An aspartate on one strand of the target, a cupin domain-containing protein from Mycobacteriaceae, meets two arginines of the starting antibody Fv, one from each chain. All structures here are modelled, and the effect of each edit is inferred from the predicted interface rather than measured.

Target sequence: MLLAGPASATPGTGVQVETLSKNTVNGVDYIVTQITVAPGGGTGWHYHPGEVFGFIKEGTMTHYGPNCLVDDVFATGVPVKEGVGPGFVHNGRNEGSTPLVMEVVYINPVGTPLSVEVPEPENCTIP

Starting Fv, numbered sequentially along each chain: VH: EVQLVESGGGLIQPGGSLRLSCAASGLDIDDYRMHWVRQAPGKGLEWVSVLFFFNIAIYADSVKGRFTISRNNSKNTLYLQMNSLRAEDTAIYYCARQYRLPLDSWGQGTLVTVSS VL: DIQMTQSPSSVSASVGDRVTITCRASQGNRYLLAWYQQKPGKAPQLLIYAGNNLQSGVPPRFSGSGSGTDFTLTITSLQPEDFASYYCQQRDLSGRITFGGGTKVEIK

A model of the two together, with the target as the first chain:
């Protein structure tokens, strides 16, 4: 089911995700992924219902906040912590010329999605 | 409202030690990269150290091995342990919060004077 | 380490003048570039982040511009309260910070 059509959601482009491990303890999923983003690609606009931690294994992530401005830049070896909930909409993009590789830990209540795709922010036209 | 209040400065002889504190309110310091920046009298700003998430620390070369940045989350306080102090460490020491890209909140500073 | 060259080191200007301060970084990334104002006896305060974004509460007479390795802070109509020192700052990708040498703006 599509709301205002595909343009109302911003799925990732050039993104590959590999699940490295998944463990469930006391109703909480601990999921480790490796996310690879091709040059010029990005994660799309989304938020996380649970905690998200990670680090940049390779390349550089340009992090856009809900006001459509770059609000952080994370390079190789740098830890990342995302906000929790619909107030922390963001888009992680690879504006470099080499692959962006991230290792990400989700700490997520069982039965909830790891991320929720949302429309791009108003008056926001990044690729 | 974010407030950062430094303390622990004073007069110390070369080779001595001091610990600076930065008490925070209006934010949880565990959620942000926290910095120390110093300014020698009449001089410009000099970055000293940052404490990242998971207590990962980076230091300016001039202080590496002598200074240690840390935090106590239950007291919401950032620290700078300064050992083997030298005359060139004389400065006002500021703590600052990094919110995303910039240092958007600064304390008032605390003066450290290293003199015989 | 990023090297920052800030100029001029001082400027004397009248109220209403346009003042331009420049900063050249050995390695440029405008997202990691910020400008701070420091009034005598006070802590620095953020003016501009990511090269050209005004911090909330900063008067619109302040603007930042530039790209690559060359960056500019402009005050389009200098006011008496703008007497201060100004610092550019660049963060490298590891998280280290380098400040420019500073520019003292004197109103005359």
């Amino acid at each position: 089911m599509l709301l205002a059509g595909p343009a109302s959601a911003t799925p990732g482009t050039g993104v590959q995700v590999e699940t490295l491990s998944k463990n469930t303890v006391n109703g909480v999923d601990y999921i480790v992924t490796q996310i690879t983003v091709a040059p010029g690609g990005g994660t799309g606009w989304h938020y996380h219902p649970g905690e998200v931690f990670g680090f940049i294994k390779e390349g550089t992530m340009t992090h856009y906040g809900p006001n459509c401005l770059v609000d952080d830049v994370f390079a190789t070896g740098v830890p990342v912590k995302e906000g929790v909930g619909p107030g922390f909409v963001h888009n992680g993009r690879n504006e470099g010329s080499t692959p962006l590789v991230m290792e990400v830990v989700y700490i997520n209540p069982v039965g909830t999605p790891l991320s929720v795709e949302v429309p791009e922010p108003e008056n926001c036209t990044i690729p | 409202e974010v407030q950062l209040v430094e303390s622990g400065g004073g007069l110390i002889q070369p080779g001595g030690s001091l610990r600076l504190s930065c008490a925070a309110s209006g934010l949880d310091i565990d959620d942000y990269r926290m910095h120390w920046v110093r300014q020698a009298p009449g001089k410009g700003l000099e970055w000293v150290s940052v404490l990242f998430f998971f207590n990962i620390a980076i230091y300016a070369d001039s202080v590496k091995g002598r200074f240690t940045i840390s935090r106590n989350n239950s007291k919401n306080t950032l620290y700078l342990q300064m050992n083997s102090l030298r005359a060139e460490d004389t400065a006002i020491y500021y703590c600052a919060r990094q919110y995303r890209l910039p240092l958007d909140s600064w304390g008032q500073g605390t003066l450290v004077t290293v003199s015989s | 380490d990023i090297q920052m060259t800030q100029s001029p080191s001082s400027v004397s200007a009248s109220v209403g003048d346009r003042v331009t301060i420049t900063c050249r970084a050995s390695q440029g990334n405008r997202y990691l570039l910020a400008w701070y104002q420091q009034k005598p006896g006070k802590a620095p305060q953020l003016l501009i982040y990511a090269g050209n974004n005004l911090q909330s509460g900063v008067p619109p007479r302040f603007s930042g511009s530039g790209s690559g390795t060359d960056f500019t802070l402009t005050i389009t109509s200098l006011q008496p309260e703008d007497f201060a020192s100004y610092y550019c700052q660049q963060r490298d990708l590891s998280g280290r910070i380098t400040f420019g040498g500073g520019t003292k703006v004197e109103i005359k």

The aspartate is D72, and its partners are heavy-chain R33 and light-chain R91. The target's D71 and K81 form further salt bridges, with heavy-chain R100 and D31 respectively. Around these charges, CDR-H2 covers the target's P79, while the light chain lies against V70, V73 and A75. Each round is compared with the reference, the best design so far.

Round 1 makes light-chain Y31W/R91K, and the predicted consequence for complex formation is a loss. In CDR-L1, Y31 rests on the target's V70 and V73, whereas tryptophan reaches only V70. In CDR-L3, K91 preserves the salt bridge to D72. The reduced packing may matter, but this round cannot separate the two edits.

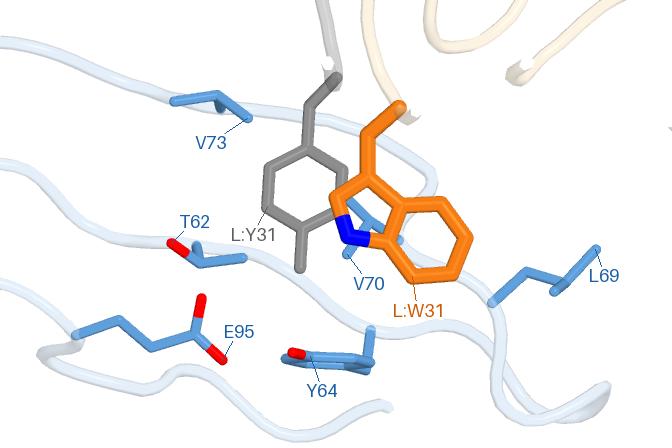
Light-chain Y31W near the target's V70 and V73, with the old side chain gray, the new one orange and target residues blue. Here and below, any dashes link polar atoms that lie close in one sampled model; the text counts only contacts that most of the models share.

In round 2, the light-chain L32I variant is expected to keep roughly the affinity of the reference. Both isomers pack against the target's V73, so this contact seems to tolerate a shifted branch point. Heavy-chain L101 loses its backbone hydrogen bond to the target's D71 at no evident cost. The reference stands.

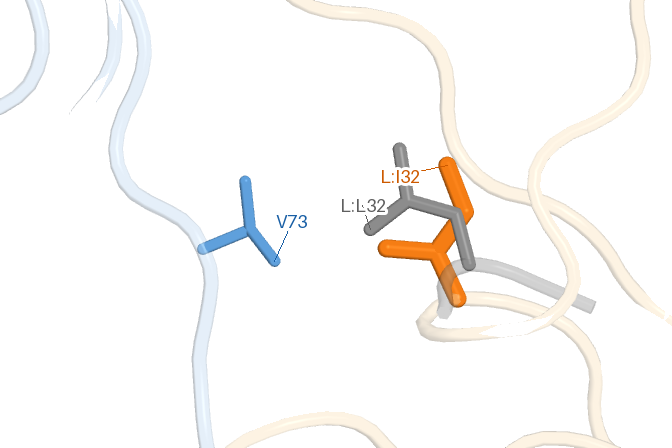
Light-chain L32I beside the target's V73.

Round 3 tries light-chain Y31N, which is predicted to bind worse. The small, polar asparagine makes no steady contact where tyrosine covered the target's V70 and V73. Light-chain R30 gains a salt bridge to the target's E95, while heavy-chain F54 comes off P79. The new ion pair apparently cannot make up for the lost packing.

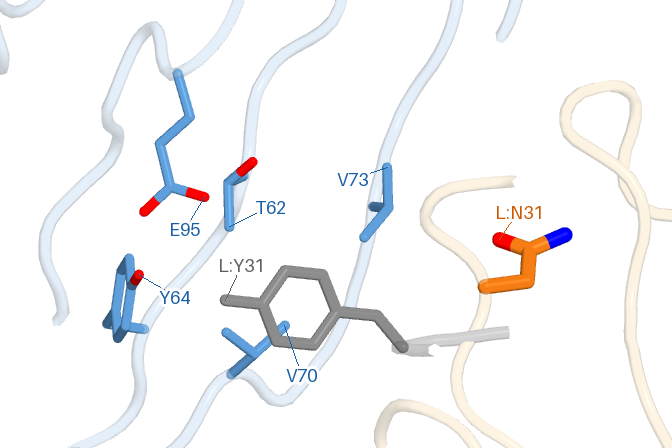
Light-chain Y31N with the target's V70, V73 and E95.

For light-chain L93K, in round 4, the modelled interface binds much as before. Lysine lies against the target's A75 as leucine did, plausibly through the hydrocarbon part of its side chain. Heavy-chain F54 again loses contact with P79, here without a clear penalty. The edit is not kept.

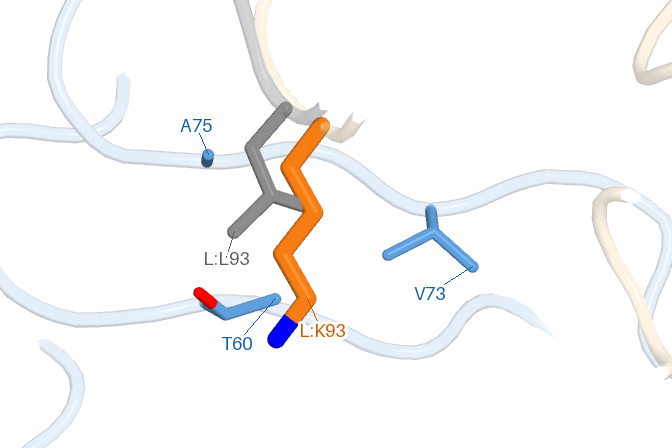
Light-chain L93K near the target's T60, V73 and A75.

Round 5 takes light-chain Y31W alone, and the computed result is a loss in binding. Tryptophan again holds the target's V70 but misses V73, and the backbone bond between heavy-chain L101 and D71 disappears. The larger ring probably fits these valines less well. This edit could account for round 1, leaving the effect of R91K unresolved.

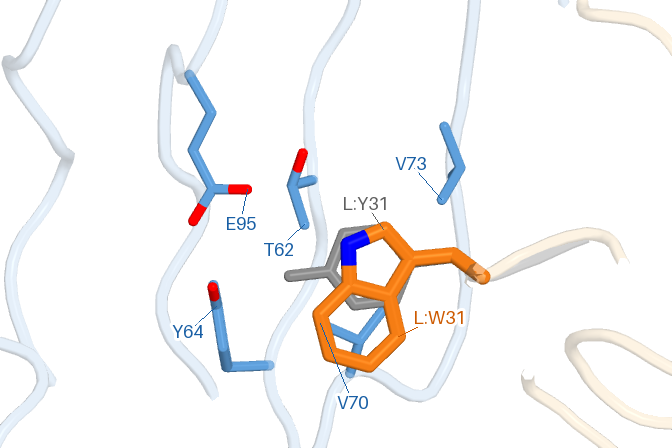
Light-chain Y31W with the target's V70, V73 and E95.

In round 6, the light-chain R91A variant is predicted to lose much of its affinity. Alanine has neither the reach nor the charge to pair with the target's D72, and the Fv no longer settles into a reliable pose. That salt bridge looks like an anchor for the complex.

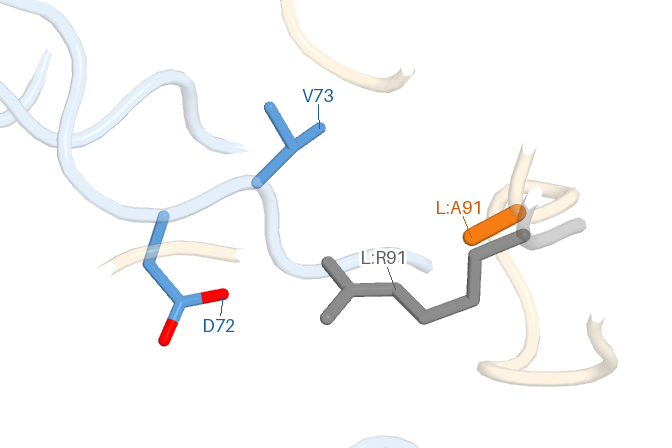
Light-chain R91A opposite the target's D72 and V73.

Round 7 brings light-chain L32Q, and predicted binding weakens. Leucine sits against the target's V73, but glutamine only grazes it. Since isoleucine is tolerated, the position seems to need a branched, nonpolar side chain to match the valine.

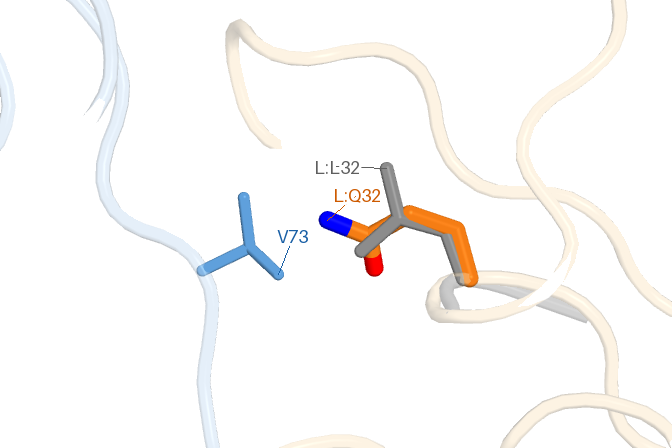
Light-chain L32Q beside the target's V73.

With heavy-chain L101Y, in round 8, the interface is expected to bind worse. This CDR-H3 leucine packs along the target's V70, D71 and D72. Tyrosine keeps the backbone bond to D71 and adds a hydrogen bond to the D72 backbone, but packs only on D72. Elsewhere, heavy-chain R100 gains a salt bridge to the target's E82 and heavy-chain F54 leaves P79. Close fit may count for more here than extra polar bonds.

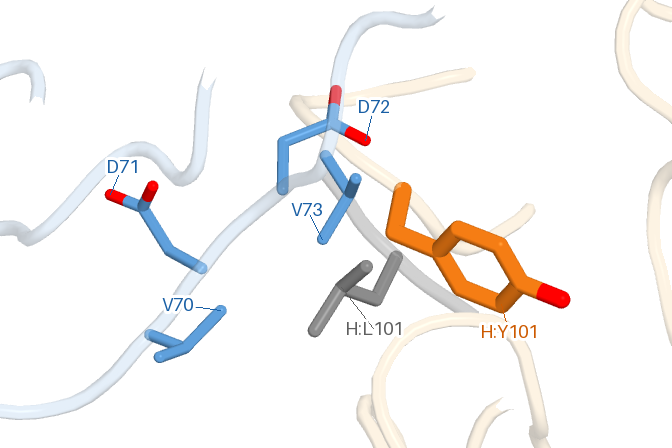
Heavy-chain L101Y along the target's V70, D71, D72 and V73.

Round 9 makes heavy-chain F53Y, with no appreciable consequence for predicted binding. Either ring lies against the target's K81 from CDR-H2, and the added hydroxyl finds no partner on the target. The starting design remains the reference.

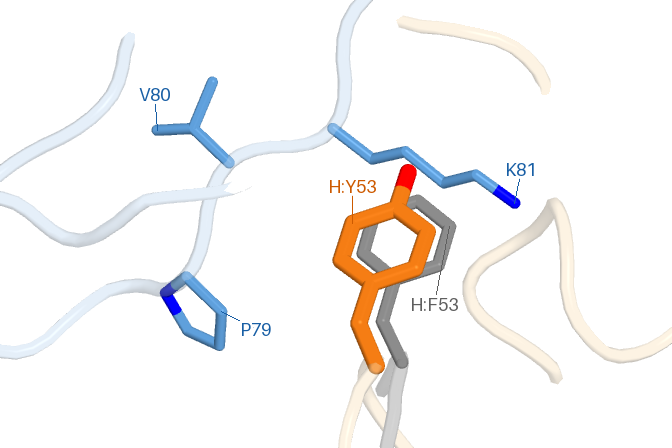
Heavy-chain F53Y near the target's P79, V80 and K81.

In round 10, the variant combining heavy-chain R33L with light-chain R91L is expected to lose affinity sharply. Both salt bridges to the target's D72 are removed, and no dependable pose emerges. Leucines offer a carboxylate no compensating charge. Because removing light-chain R91 is already so damaging in round 6, the separate importance of heavy-chain R33 remains unknown.

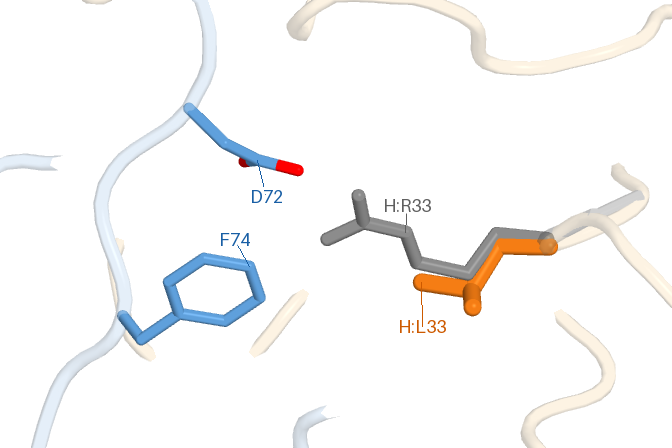
Heavy-chain R33L, laid onto the earlier design's pose, with the target's D72 and F74.

Round 11 tries heavy-chain F54K, which is predicted to bind far worse. Phenylalanine sits on the target's F53 and P79, a nonpolar patch well suited to an aromatic ring. With lysine, the complex has no well-defined arrangement, probably because a flexible, charged side chain cannot replace that packing.

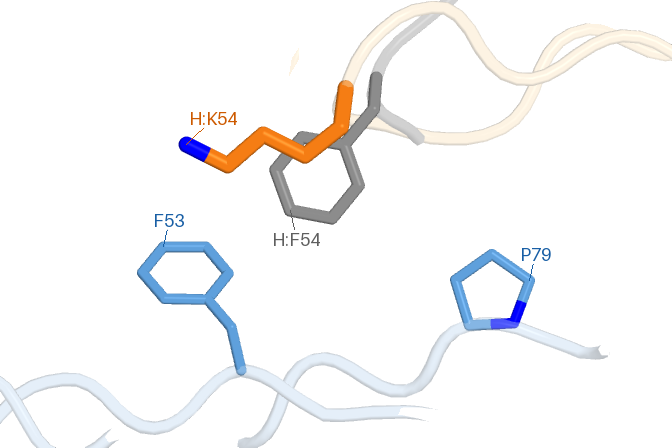
Heavy-chain F54K facing the target's F53 and P79.

For light-chain N53R, in round 12, the modelled interface binds better. The CDR-L2 asparagine only brushes the target's L69. Arginine is long enough to pack against that loop residue and hydrogen-bond to the V70 backbone, which likely explains the gain despite the loss of the backbone bond between heavy-chain L101 and D71. This variant becomes the reference.

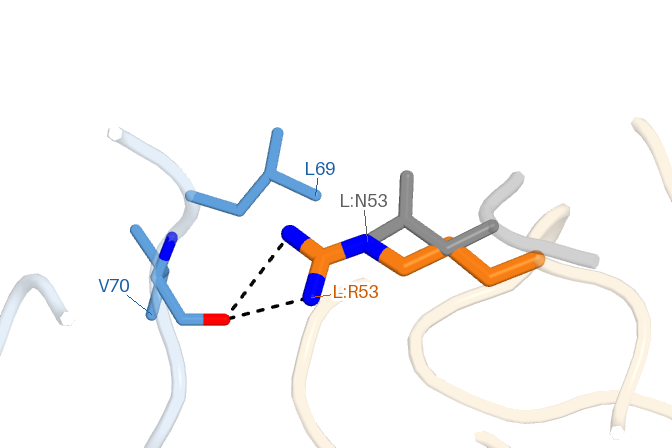
Light-chain N53R beside the target's L69 and V70.

Round 13 adds heavy-chain F53W, and the predicted consequence is a gain. Where phenylalanine packs only against the target's K81, tryptophan spreads across F74, P79, V80 and K81. The second ring seems to supply coverage that tyrosine's hydroxyl could not. The edit joins light-chain N53R in the reference.

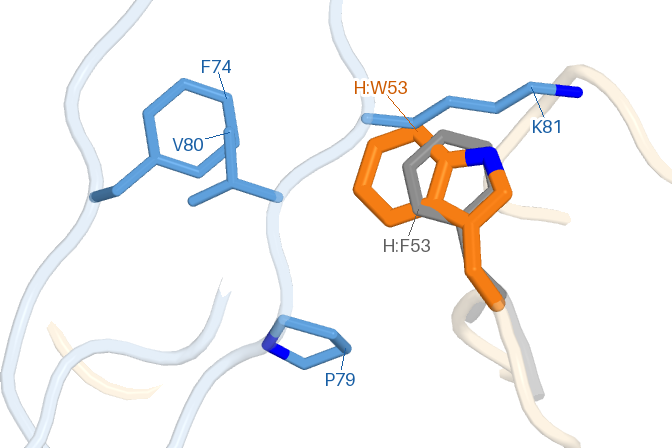
Heavy-chain F53W with the target's F74, P79, V80 and K81.

In round 14, the heavy-chain L101W variant is predicted to suffer a large loss of affinity. Tryptophan packs on the target's D71 and D72, just as leucine does in the reference. Light-chain R91 gains a hydrogen bond to the V73 backbone, but light-chain R53 loses its bond to V70. The bulky ring may shift the Fv, though the contacts do not fully explain so steep a drop.

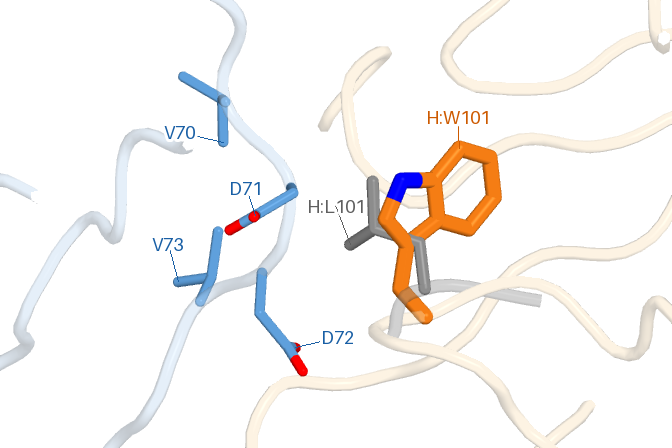
Heavy-chain L101W along the target's V70, D71, D72 and V73.

Round 15 tries heavy-chain L101H, and expected binding is far weaker. Histidine restores the backbone bond to the target's D71 but gives up the packing on D71 and D72. Heavy-chain R33 picks up contact with F74, while light-chain R53 again loses its bond to V70. Together with tyrosine and tryptophan, this suggests that flat rings fit poorly in leucine's place.

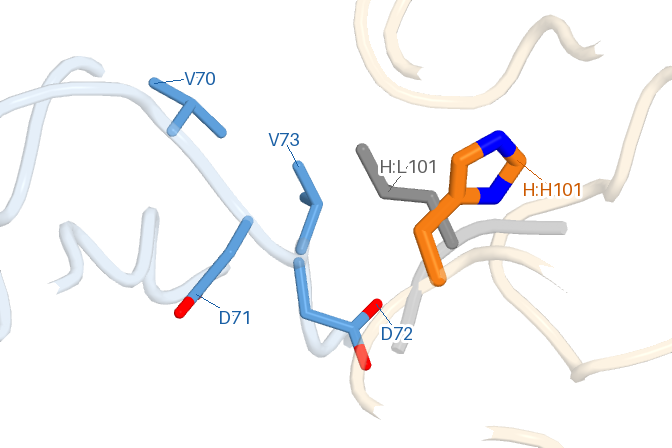
Heavy-chain L101H along the target's V70, D71, D72 and V73.

With heavy-chain W53E, in round 16, the interface is computed to bind much worse. Glutamate still touches the target's P79 and K81 but loses F74 and V80, and it forms no salt bridge with the lysine. A broad ring appears to serve this surface better than a complementary charge.

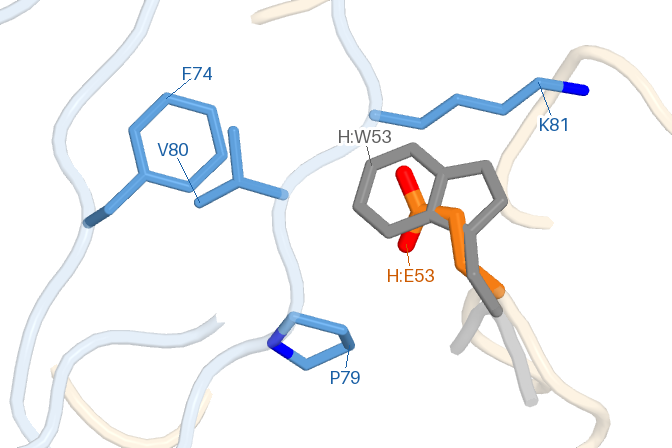
Heavy-chain W53E with the target's F74, P79, V80 and K81.

Round 17 makes heavy-chain F52M/R100K, and the result for predicted binding is a gain. Methionine packs on the target's P79 as phenylalanine did, and lysine retains both the packing and the salt bridge at D71. Heavy-chain W53 loses its contact with F74. These contacts do not explain the improvement, and neither edit can be credited alone. Both are kept.

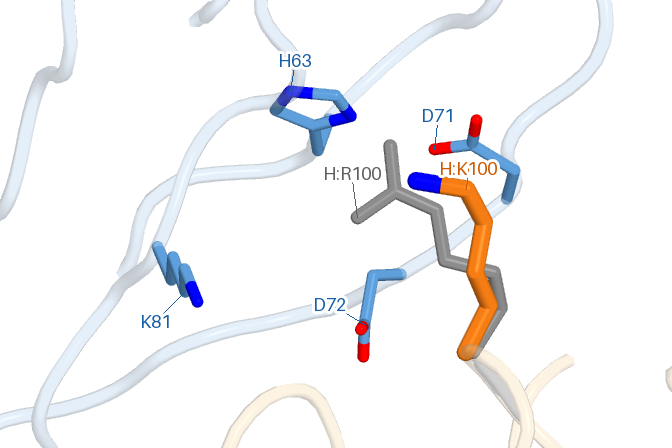
Heavy-chain R100K with the target's H63, D71, D72 and K81.

The best design overall carries heavy-chain F52M/F53W/R100K and light-chain N53R. Its interface is modelled with confidence, and it is predicted to bind far better than the starting Fv.

Final Fv: VH: EVQLVESGGGLIQPGGSLRLSCAASGLDIDDYRMHWVRQAPGKGLEWVSVLMWFNIAIYADSVKGRFTISRNNSKNTLYLQMNSLRAEDTAIYYCARQYKLPLDSWGQGTLVTVSS VL: DIQMTQSPSSVSASVGDRVTITCRASQGNRYLLAWYQQKPGKAPQLLIYAGNRLQSGVPPRFSGSGSGTDFTLTITSLQPEDFASYYCQQRDLSGRITFGGGTKVEIK

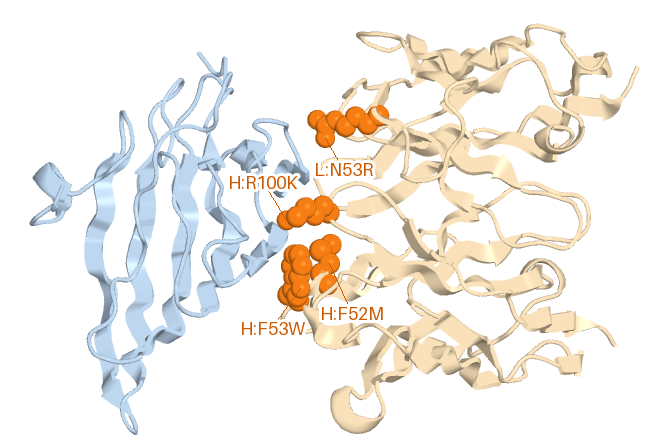
The final complex, with the target pale blue, the binder pale orange and side chains that differ from the start shown as orange spheres.

On this target, the predictions favor positive charges at the aspartates, surrounded by close nonpolar packing. D72 takes light-chain R91, accompanied by heavy-chain R33, and D71 pairs with lysine or arginine at heavy-chain 100. Over the target's F53 and the stretch from P79 to K81, they favor phenylalanine at heavy-chain 54 and tryptophan at heavy-chain 53. Heavy-chain M52 and I56 also cover P79, and heavy-chain D31 pairs with K81, though the roles of I56 and D31 are untested.

Along the target's L69 to V73, the preferred residues are arginine at light-chain 53, tyrosine at light-chain 31, leucine or isoleucine at light-chain 32 and leucine at heavy-chain 101. Light-chain 93 accepts either leucine or lysine. The changes to avoid are removing the charge at light-chain 91, putting a charge in place of the rings at heavy-chain 53 or 54, placing polar amides against the target's valines, and introducing tryptophan at light-chain 31 or an aromatic ring at heavy-chain 101.